Engineer: The target is a bacterial histidine kinase: MLSQDDQRRMAQALIHTASDGIVYSDDQGVIRFWNEGAERIFGFTAAEALGKSLDLIIPERQRAIHWEGYARVMATGKSRYEKGALLSVPALHKDGRRISVEFTIVPIHDDQGAMMGMASVMRDVTARFEELKALRKQLAGR

The starting minibinder is: GKYTIRLSREEAYTAAEILYLGDEDAEYYSFRLRMLLAFNADDPPIVHIDDEAEFREFSRFVEEALREAAAQ

Co-folded model of the target and the binder:
């Protein structure tokens, strides 16, 4: 059975050093937490990402739609996410290339019950996405 | 918006998966569906569109994706 100190150590290790990217953005969409996984996935260090808008990693065409949804969740305090399905979306690496990221989101509320921001858990699925896209093209075109 | 597309959550997920593997326009409409599913608590999800040309295009992409899914 884990002590309270060991539970805290485990939680810190999971959020800071997990292979998955963990990102927290506040009610304005400003990045306030960026773990080692996010550094590996996106190429930005925490120092580079903290204080920046999520636009840092969102392709330009997708930004308006993303912010519309973000604002809706912040205003209503409600979102819906089915844990059995992961959402894959295009994203930007620091070097400018397009990557594919599979993610989940968790709305975070403050002690007053108001929306504080969103936490995201992310995986780089670019290799899998490119394999699937190539296979679909091969089956459709040949 | 003036026009709506109504989908079950299952249909929206299915269409988004297929469209994500398509061209840049298909990928954009996949993204719209995925943002709707992630950020909108409504059940069923409803896409609101103001522009008629966009409504027809979005509807076409969704219908084609769902037909592809049904065809296996």
């Amino acid at each position: 059975m884990l002590s309270q100190d060991d539970q805290r150590r485990m939680a810190q290790a999971l959020i800071h050093t997990a292979s998955d990217g963990i990102v927290y953005s506040d009610d304005q969409g400003v990045i306030r937490f960026w773990n080692e996984g996010a550094e590996r996935i996106f190429g930005f260090t925490a120092a580079e990402a903290l204080g920046k808008s999520l636009d840092l990693i969102i392709p330009e065409r997708q930004r308006a739609i993303h912010w519309e949804g973000y604002a809706r969740v912040m205003a209503t305090g409600k979102s819906r996410y089915e844990k059995g399905a992961l959402l894959s979306v295009p994203a930007l690496h620091k070097d400018g290339r397009r990557i594919s990221v599979e993610f989940t989101i968790v709305p975070i509320h403050d002690d007053q019950g108001a929306m504080m921001g969103m936490a995201s858990v992310m995986r780089d699925v670019t290799a899998r996405f490119e394999e699937l896209k190539a296979l679909r093209k091969q089956l459709a075109g040949r | 918006g003036k026009y709506t597309i109504r989908l079950s959550r299952e249909e929206a997920y299915t269409a988004a998966e297929i469209l994500y593997l398509g061209d840049e326009d298909a990928e954009y409409y996949s993204f719209r569906l995925r943002m709707l599913l992630a950020f909108n608590a409504d059940d069923p999800p409803i896409v609101h569109i103001d522009d008629e040309a966009e409504f027809r295009e979005f509807s076409r992409f969704v219908e084609e994706a769902l037909r592809e899914a049904a065809a296996q």

Analyst: All structures and binding outcomes here come from computational predictions, not measurements.

Engineer: What does F31Y/N40Q/A41H do to the binder?

Analyst: Predicted binding is essentially unchanged, so the start remains the running best. In helix 2, Tyr31 keeps the phenylalanine's contacts with target Gln62, Ile65, His66 and Val89 and adds Pro90. In the following loop, Gln40 leaves target Arg72 and His41 settles against target Arg80, while binder Asp43 loses its salt bridge there. Gains and losses may cancel.

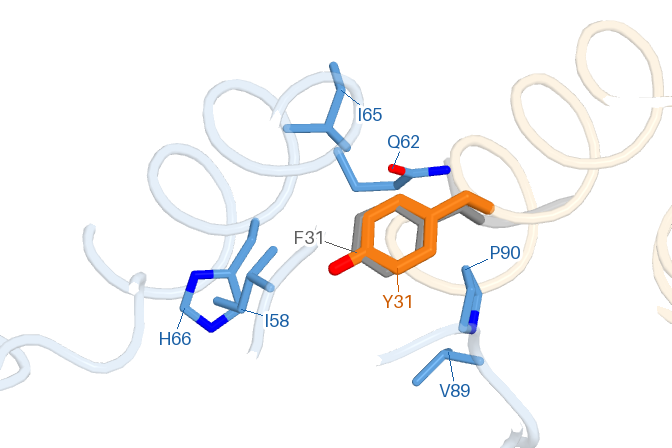
F31Y near target Gln62, Ile65, His66, Val89 and Pro90, with the old side chain gray, the new one orange and target residues blue. Here and below, any dashes link polar atoms that lie close in one sampled model; some don't hold up in repeat predictions, and the text doesn't count them.

Engineer: How about R32Q/A41Q/E68T?

Analyst: It underperforms in silico and is dropped. Gln32 in helix 2 still touches target Ile65, and the Gln41 backbone gains a hydrogen bond to target Arg80. In helix 3, however, neutral Thr68 loses the glutamate's salt bridge to target Arg136, a plausible cost that isn't tested separately.

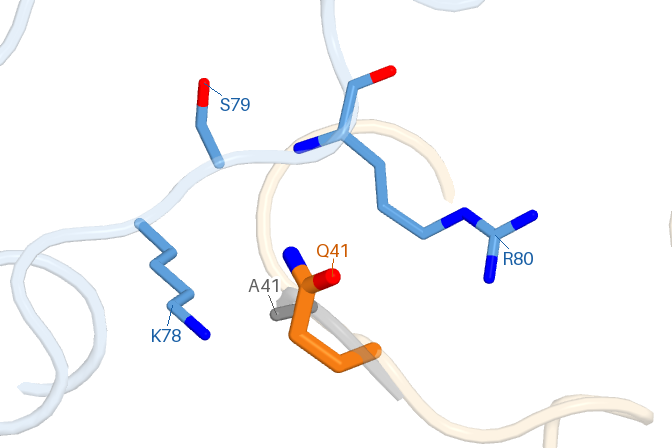
A41Q beside target Lys78, Ser79 and Arg80.

Engineer: And Y28F/R34M/D43P?

Analyst: Predicted binding is improved, making this the running best. In helix 2, Phe28 keeps the tyrosine's contacts with target Arg61 and Ile65. Met34 gives up a hydrogen bond to the target Ser88 backbone but extends its packing from Leu87 and Ser88 to Val89, and methionine may suit that largely nonpolar strand better than arginine. Loop residue Pro43 touches target Arg80 without the aspartate's salt bridge, and the binder Ala38 backbone gains a hydrogen bond to target Ser79. No single substitution can take the credit.

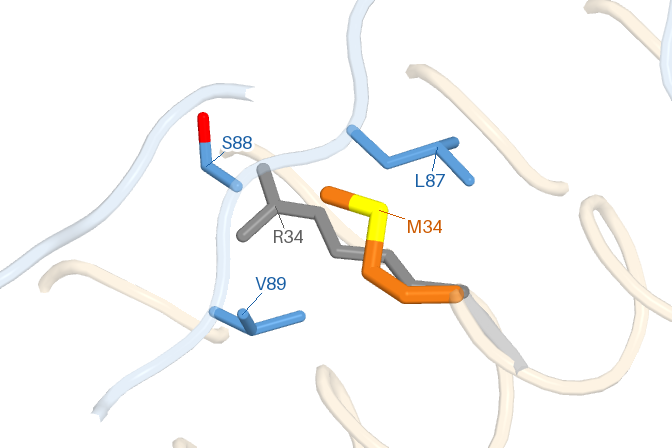
R34M beside target Leu87, Ser88 and Val89.

Engineer: What happens with Y13R/M34I/E68P?

Analyst: Predicted binding is sharply reduced, and the binder cannot be placed reliably, so new contacts are unknown. Previously, Tyr13 in helix 1 and Met34 both lay against target Leu87, and Glu68 paired with target Arg136. Proline could also disrupt helix 3. The running best stays.

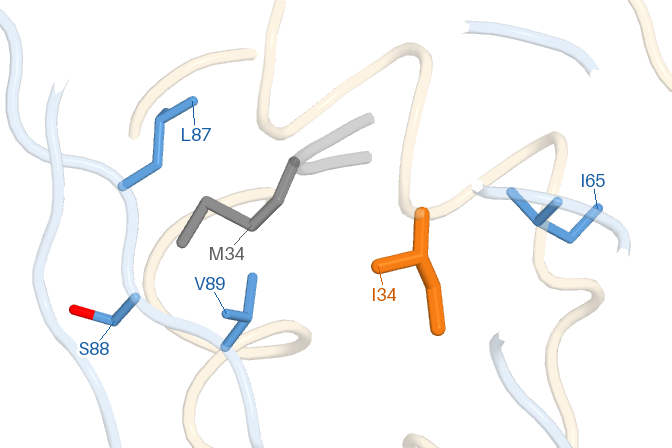
M34I laid onto the earlier design's pose, with target Ile65, Leu87, Ser88 and Val89.

Engineer: What about N40E alone?

Analyst: Predicted binding stays about level, and the substitution isn't kept. Asn40 in the loop only grazes target Arg80, and Glu40 grazes both Arg72 and Arg80. It forms no salt bridge, which may be why the complementary charge brings no benefit.

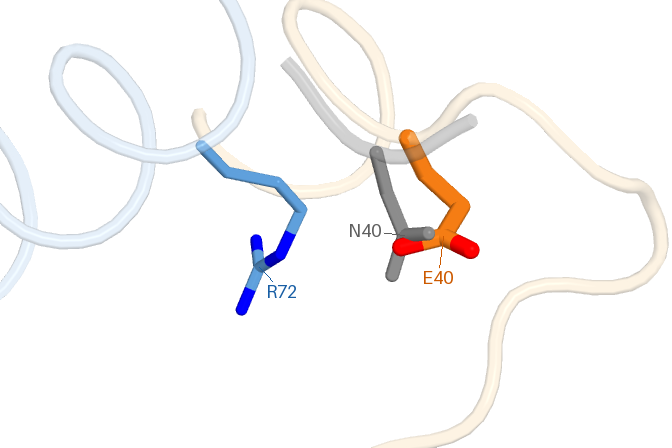
N40E near target Arg72.

Engineer: How does R32I/M35A/A41D fare?

Analyst: It underperforms the running best in silico. Ile32 preserves the contact with target Ile65, and Asp41 trades packing against target Lys78 for a salt bridge with Arg80. But Met35 in helix 2 rested against target Ile65 and His66, whereas alanine hardly reaches Ile65. That lost packing may outweigh the new charge pair.

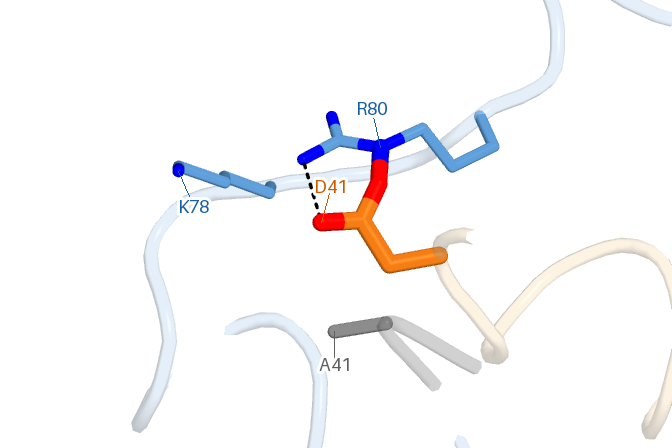
A41D beside target Lys78 and Arg80.

Engineer: What does E27Y do?

Analyst: Predicted binding is greatly reduced, with no trustworthy placement of the binder. Glu27 in helix 2 lay against target Pro90 and formed salt bridges with Arg98 and Lys133. A bulky, neutral tyrosine cannot replace those charge pairs, which suggests that this site wants an acid.

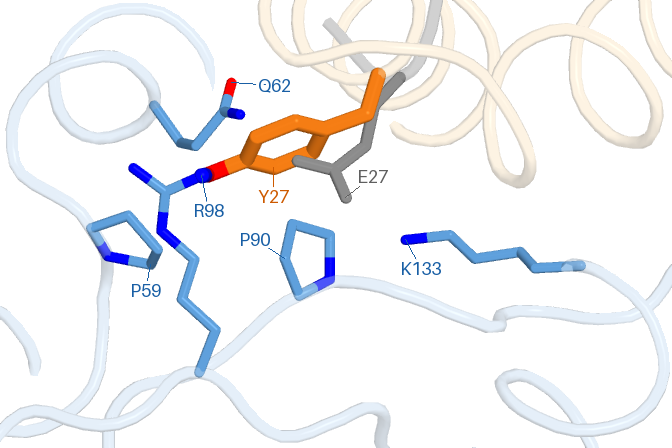
E27Y with target Pro59, Gln62, Pro90, Arg98 and Lys133.

Engineer: And F31N?

Analyst: This design underperforms in silico. Small, polar Asn31 retains target Gln62 and Pro90 but loses Ile65, His66 and Val89. Since tyrosine kept those contacts in a design that held level, an aromatic ring seems to be what fills this space.

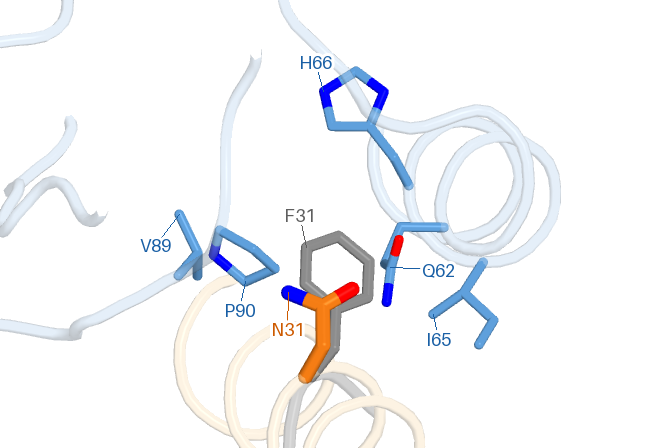
F31N among target Gln62, Ile65, His66, Val89 and Pro90.

Engineer: What comes of N40S?

Analyst: It outperforms in silico and becomes the running best. Where asparagine only brushed target Arg80, Ser40 makes a backbone-to-backbone hydrogen bond with it. The smaller side chain may let the loop settle in a way that glutamine and glutamate did not. The gain comes even though binder Leu21 loses target Phe129, and binder Phe39 loses target Ile105 and Met118.

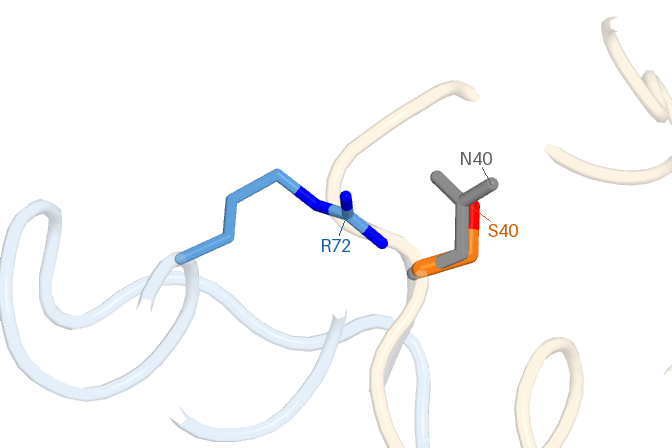
N40S near target Arg72.

Engineer: How about S8T/Y13R/R32V?

Analyst: Predicted binding is strongly reduced. Loop position 8 has no lasting target contact as serine or threonine, and Val32 still meets target Ile65. Arg13 exchanges the tyrosine's packing against target Leu87 for a hydrogen bond to the Leu86 backbone, while binder Arg9 loses target Glu82. Helix 1 may lose some grip, although the effects can't be separated here.

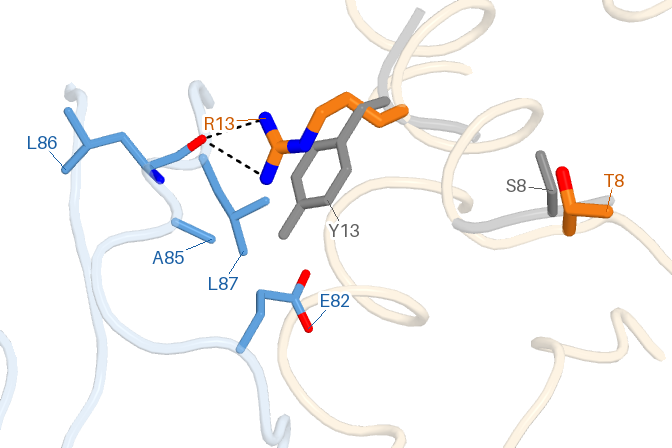
Y13R and S8T with target Glu82, Ala85, Leu86 and Leu87.

Engineer: What does M35A do by itself?

Analyst: It underperforms by a wide margin in silico. Alanine again loses target His66 and scarcely touches Ile65, and binder Glu27 also loses its salt bridge to target Lys133. Methionine's long nonpolar side chain appears necessary to reach this target helix.

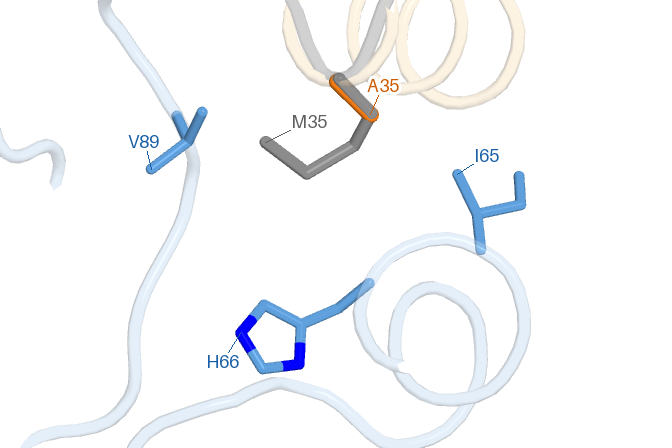
M35A facing target Ile65, His66 and Val89.

Engineer: And Y13R by itself?

Analyst: Predicted binding is reduced. Arg13 again bonds to the target Leu86 backbone and gives up Leu87, so covering that leucine with a ring seems more valuable. The drop is smaller than with S8T/Y13R/R32V, suggesting that the other substitutions added a cost there.

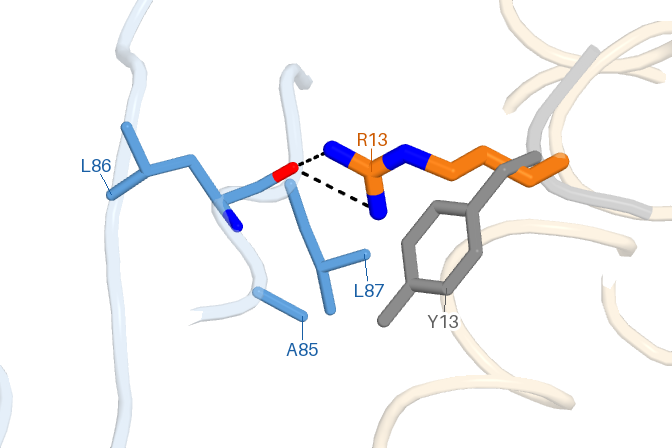
Y13R beside target Ala85, Leu86 and Leu87.

Engineer: What about Y13S/L21A/P43N?

Analyst: Predicted binding is much reduced. Ser13 has no steady target contact, leaving target Leu87 without the ring again. Ala21 in helix 1 still touches target Leu132, Lys133 and Arg136, but offers less nonpolar surface than leucine. Asn43 sits closer against target Arg80 than proline did, which may be too little to offset the two shortened side chains.

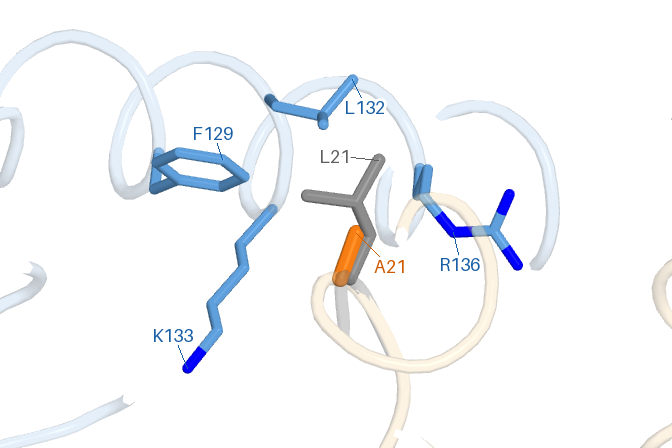
L21A beside target Phe129, Leu132, Lys133 and Arg136.

Engineer: How does E27R/A38S/A41S do?

Analyst: It falls far behind the running best in silico. Arg27 loses both salt bridges and puts a positive charge near target Lys133, a likely source of repulsion. Ser38 in helix 2 adds a backbone hydrogen bond with target Arg80, and Ser41 only grazes that residue, as alanine did. Binder Phe39 also loses target His66 and Tyr70.

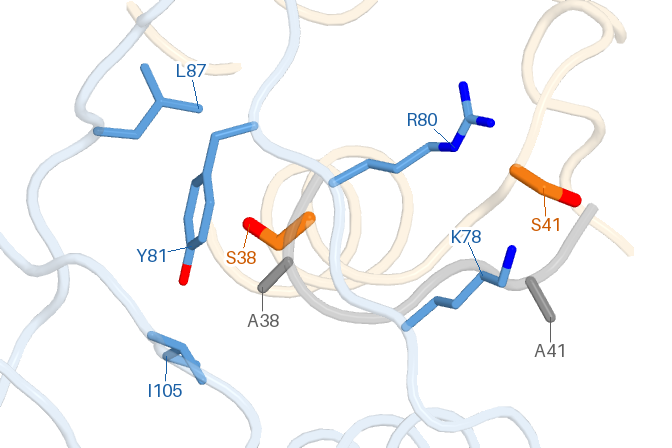
A38S and A41S with target Lys78, Arg80, Tyr81, Leu87 and Ile105.

Engineer: And R9K/E24I/D25H?

Analyst: Predicted binding is reduced substantially. Lys9 in helix 1 keeps only a trace of the arginine's contact with target Glu82. In helix 2, position 24 skims target Arg61 either way, but His25 loses the aspartate's salt bridge to it. Binder Glu27 also loses its pairing with target Lys133, so fewer charge pairs may explain the drop.

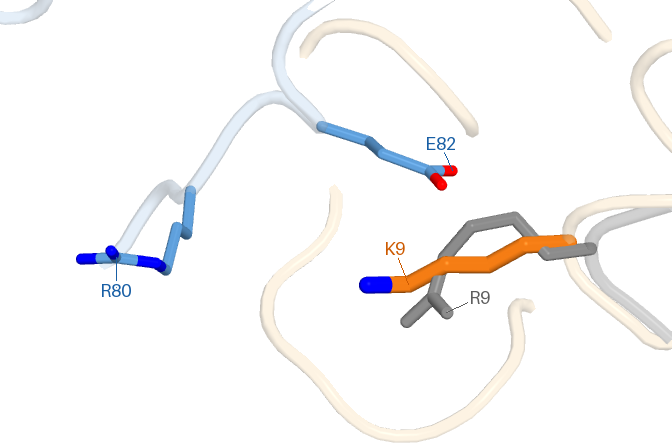
R9K beside target Arg80 and Glu82.

Engineer: What happens with R32L/A38W/F39L?

Analyst: The design underperforms heavily in silico. Leu32 keeps target Ile65, and Trp38 reaches target Phe103 and Ile105. But Leu39, in helix 2, touches only target Gly69 and Arg72, where phenylalanine covered His66, Gly69, Tyr70 and Val73. Binder Met34 and Met35 lose contacts too, so the bulky tryptophan may be displacing the helix.

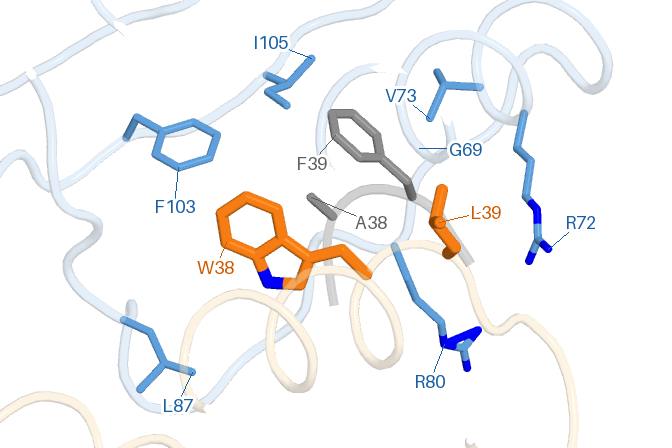
F39L and A38W with target Gly69, Arg72, Val73, Arg80, Leu87, Phe103 and Ile105.

Engineer: What about A38M/F39Y/S40K?

Analyst: Here too, predicted binding is greatly reduced. Met38 gains packing against target Leu87, Phe103 and Ile105, plus backbone hydrogen bonds with Arg80 and Tyr81. Yet Tyr39 shifts to target Gly69 and Arg72, Lys40 loses the serine's backbone bond, and binder Met34 loses target Ser88 and Val89. Bulk at 38 may again unseat its neighbors, though it is never tested alone.

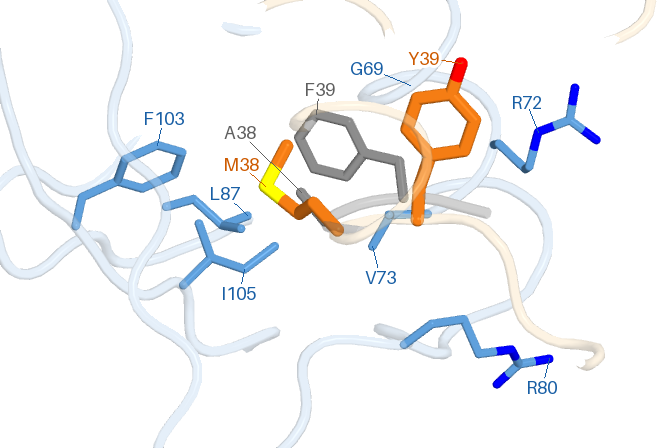
F39Y and A38M with target Gly69, Arg72, Val73, Arg80, Leu87, Phe103 and Ile105.

Engineer: How does E24Q/E27L/F28E fare?

Analyst: In silico, it underperforms markedly. Gln24 moves against target Arg61. Glu28 forms a salt bridge with that arginine and a hydrogen bond to target Gln62, but gives up the ring's contact with Ile65, and binder Asp25 loses its own Arg61 bridge. Leu27 retains target Pro90 without either salt bridge, consistent with a need for acid there.

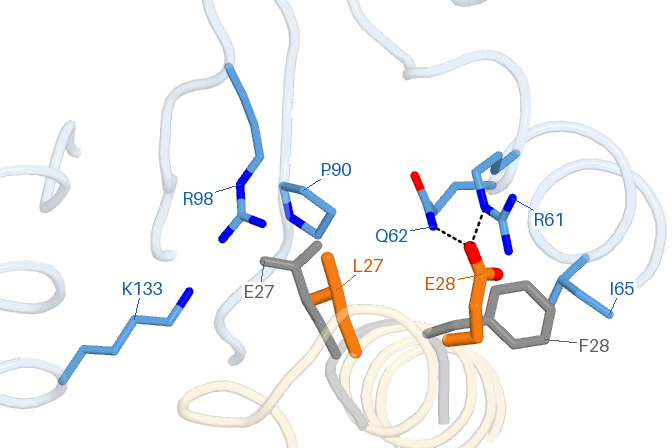
F28E and E27L with target Arg61, Gln62, Ile65, Pro90, Arg98 and Lys133.

Engineer: Which design is best overall?

Analyst: The one carrying Y28F/R34M/N40S/D43P, which far outperforms the start in silico and has a confidently predicted interface: GKYTIRLSREEAYTAAEILYLGDEDAEFYSFRLMMLLAFSADPPPIVHIDDEAEFREFSRFVEEALREAAAQ

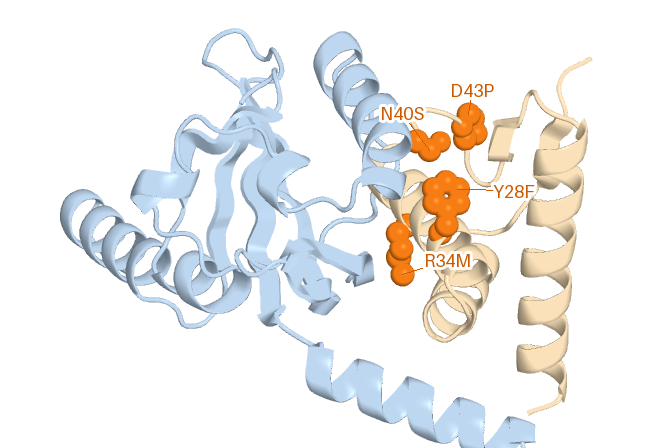
The final complex, with the target pale blue, the binder pale orange and side chains that differ from the start as orange spheres.

Engineer: What does this target want from a binder?

Analyst: The predictions favor a largely nonpolar face on helix 2. An aromatic ring at binder position 31 and a long methionine at 35 cover target Ile65 and His66, both supported by single substitutions. Phe28, Met34 and Phe39 extend that face, although they were only changed in combinations. On helix 1, the models favor Tyr13 against target Leu87. Tyr20, never varied, packs and hydrogen bonds around target Val89 and Ser100, with Leu21 against target Leu132.

Acidic side chains are favored where they form salt bridges, most clearly Glu27 with target Arg98 and Lys133, and less certainly Asp25 with Arg61 and Glu68 with Arg136. A small serine at 40 is favored, apparently allowing backbone pairing with target Arg80.

The predictions argue against removing the charge at 27, shrinking 31 or 35, putting arginine at 13 and, more tentatively, adding bulk at 38. In these models, a new hydrogen bond or salt bridge seldom makes up for lost nonpolar packing.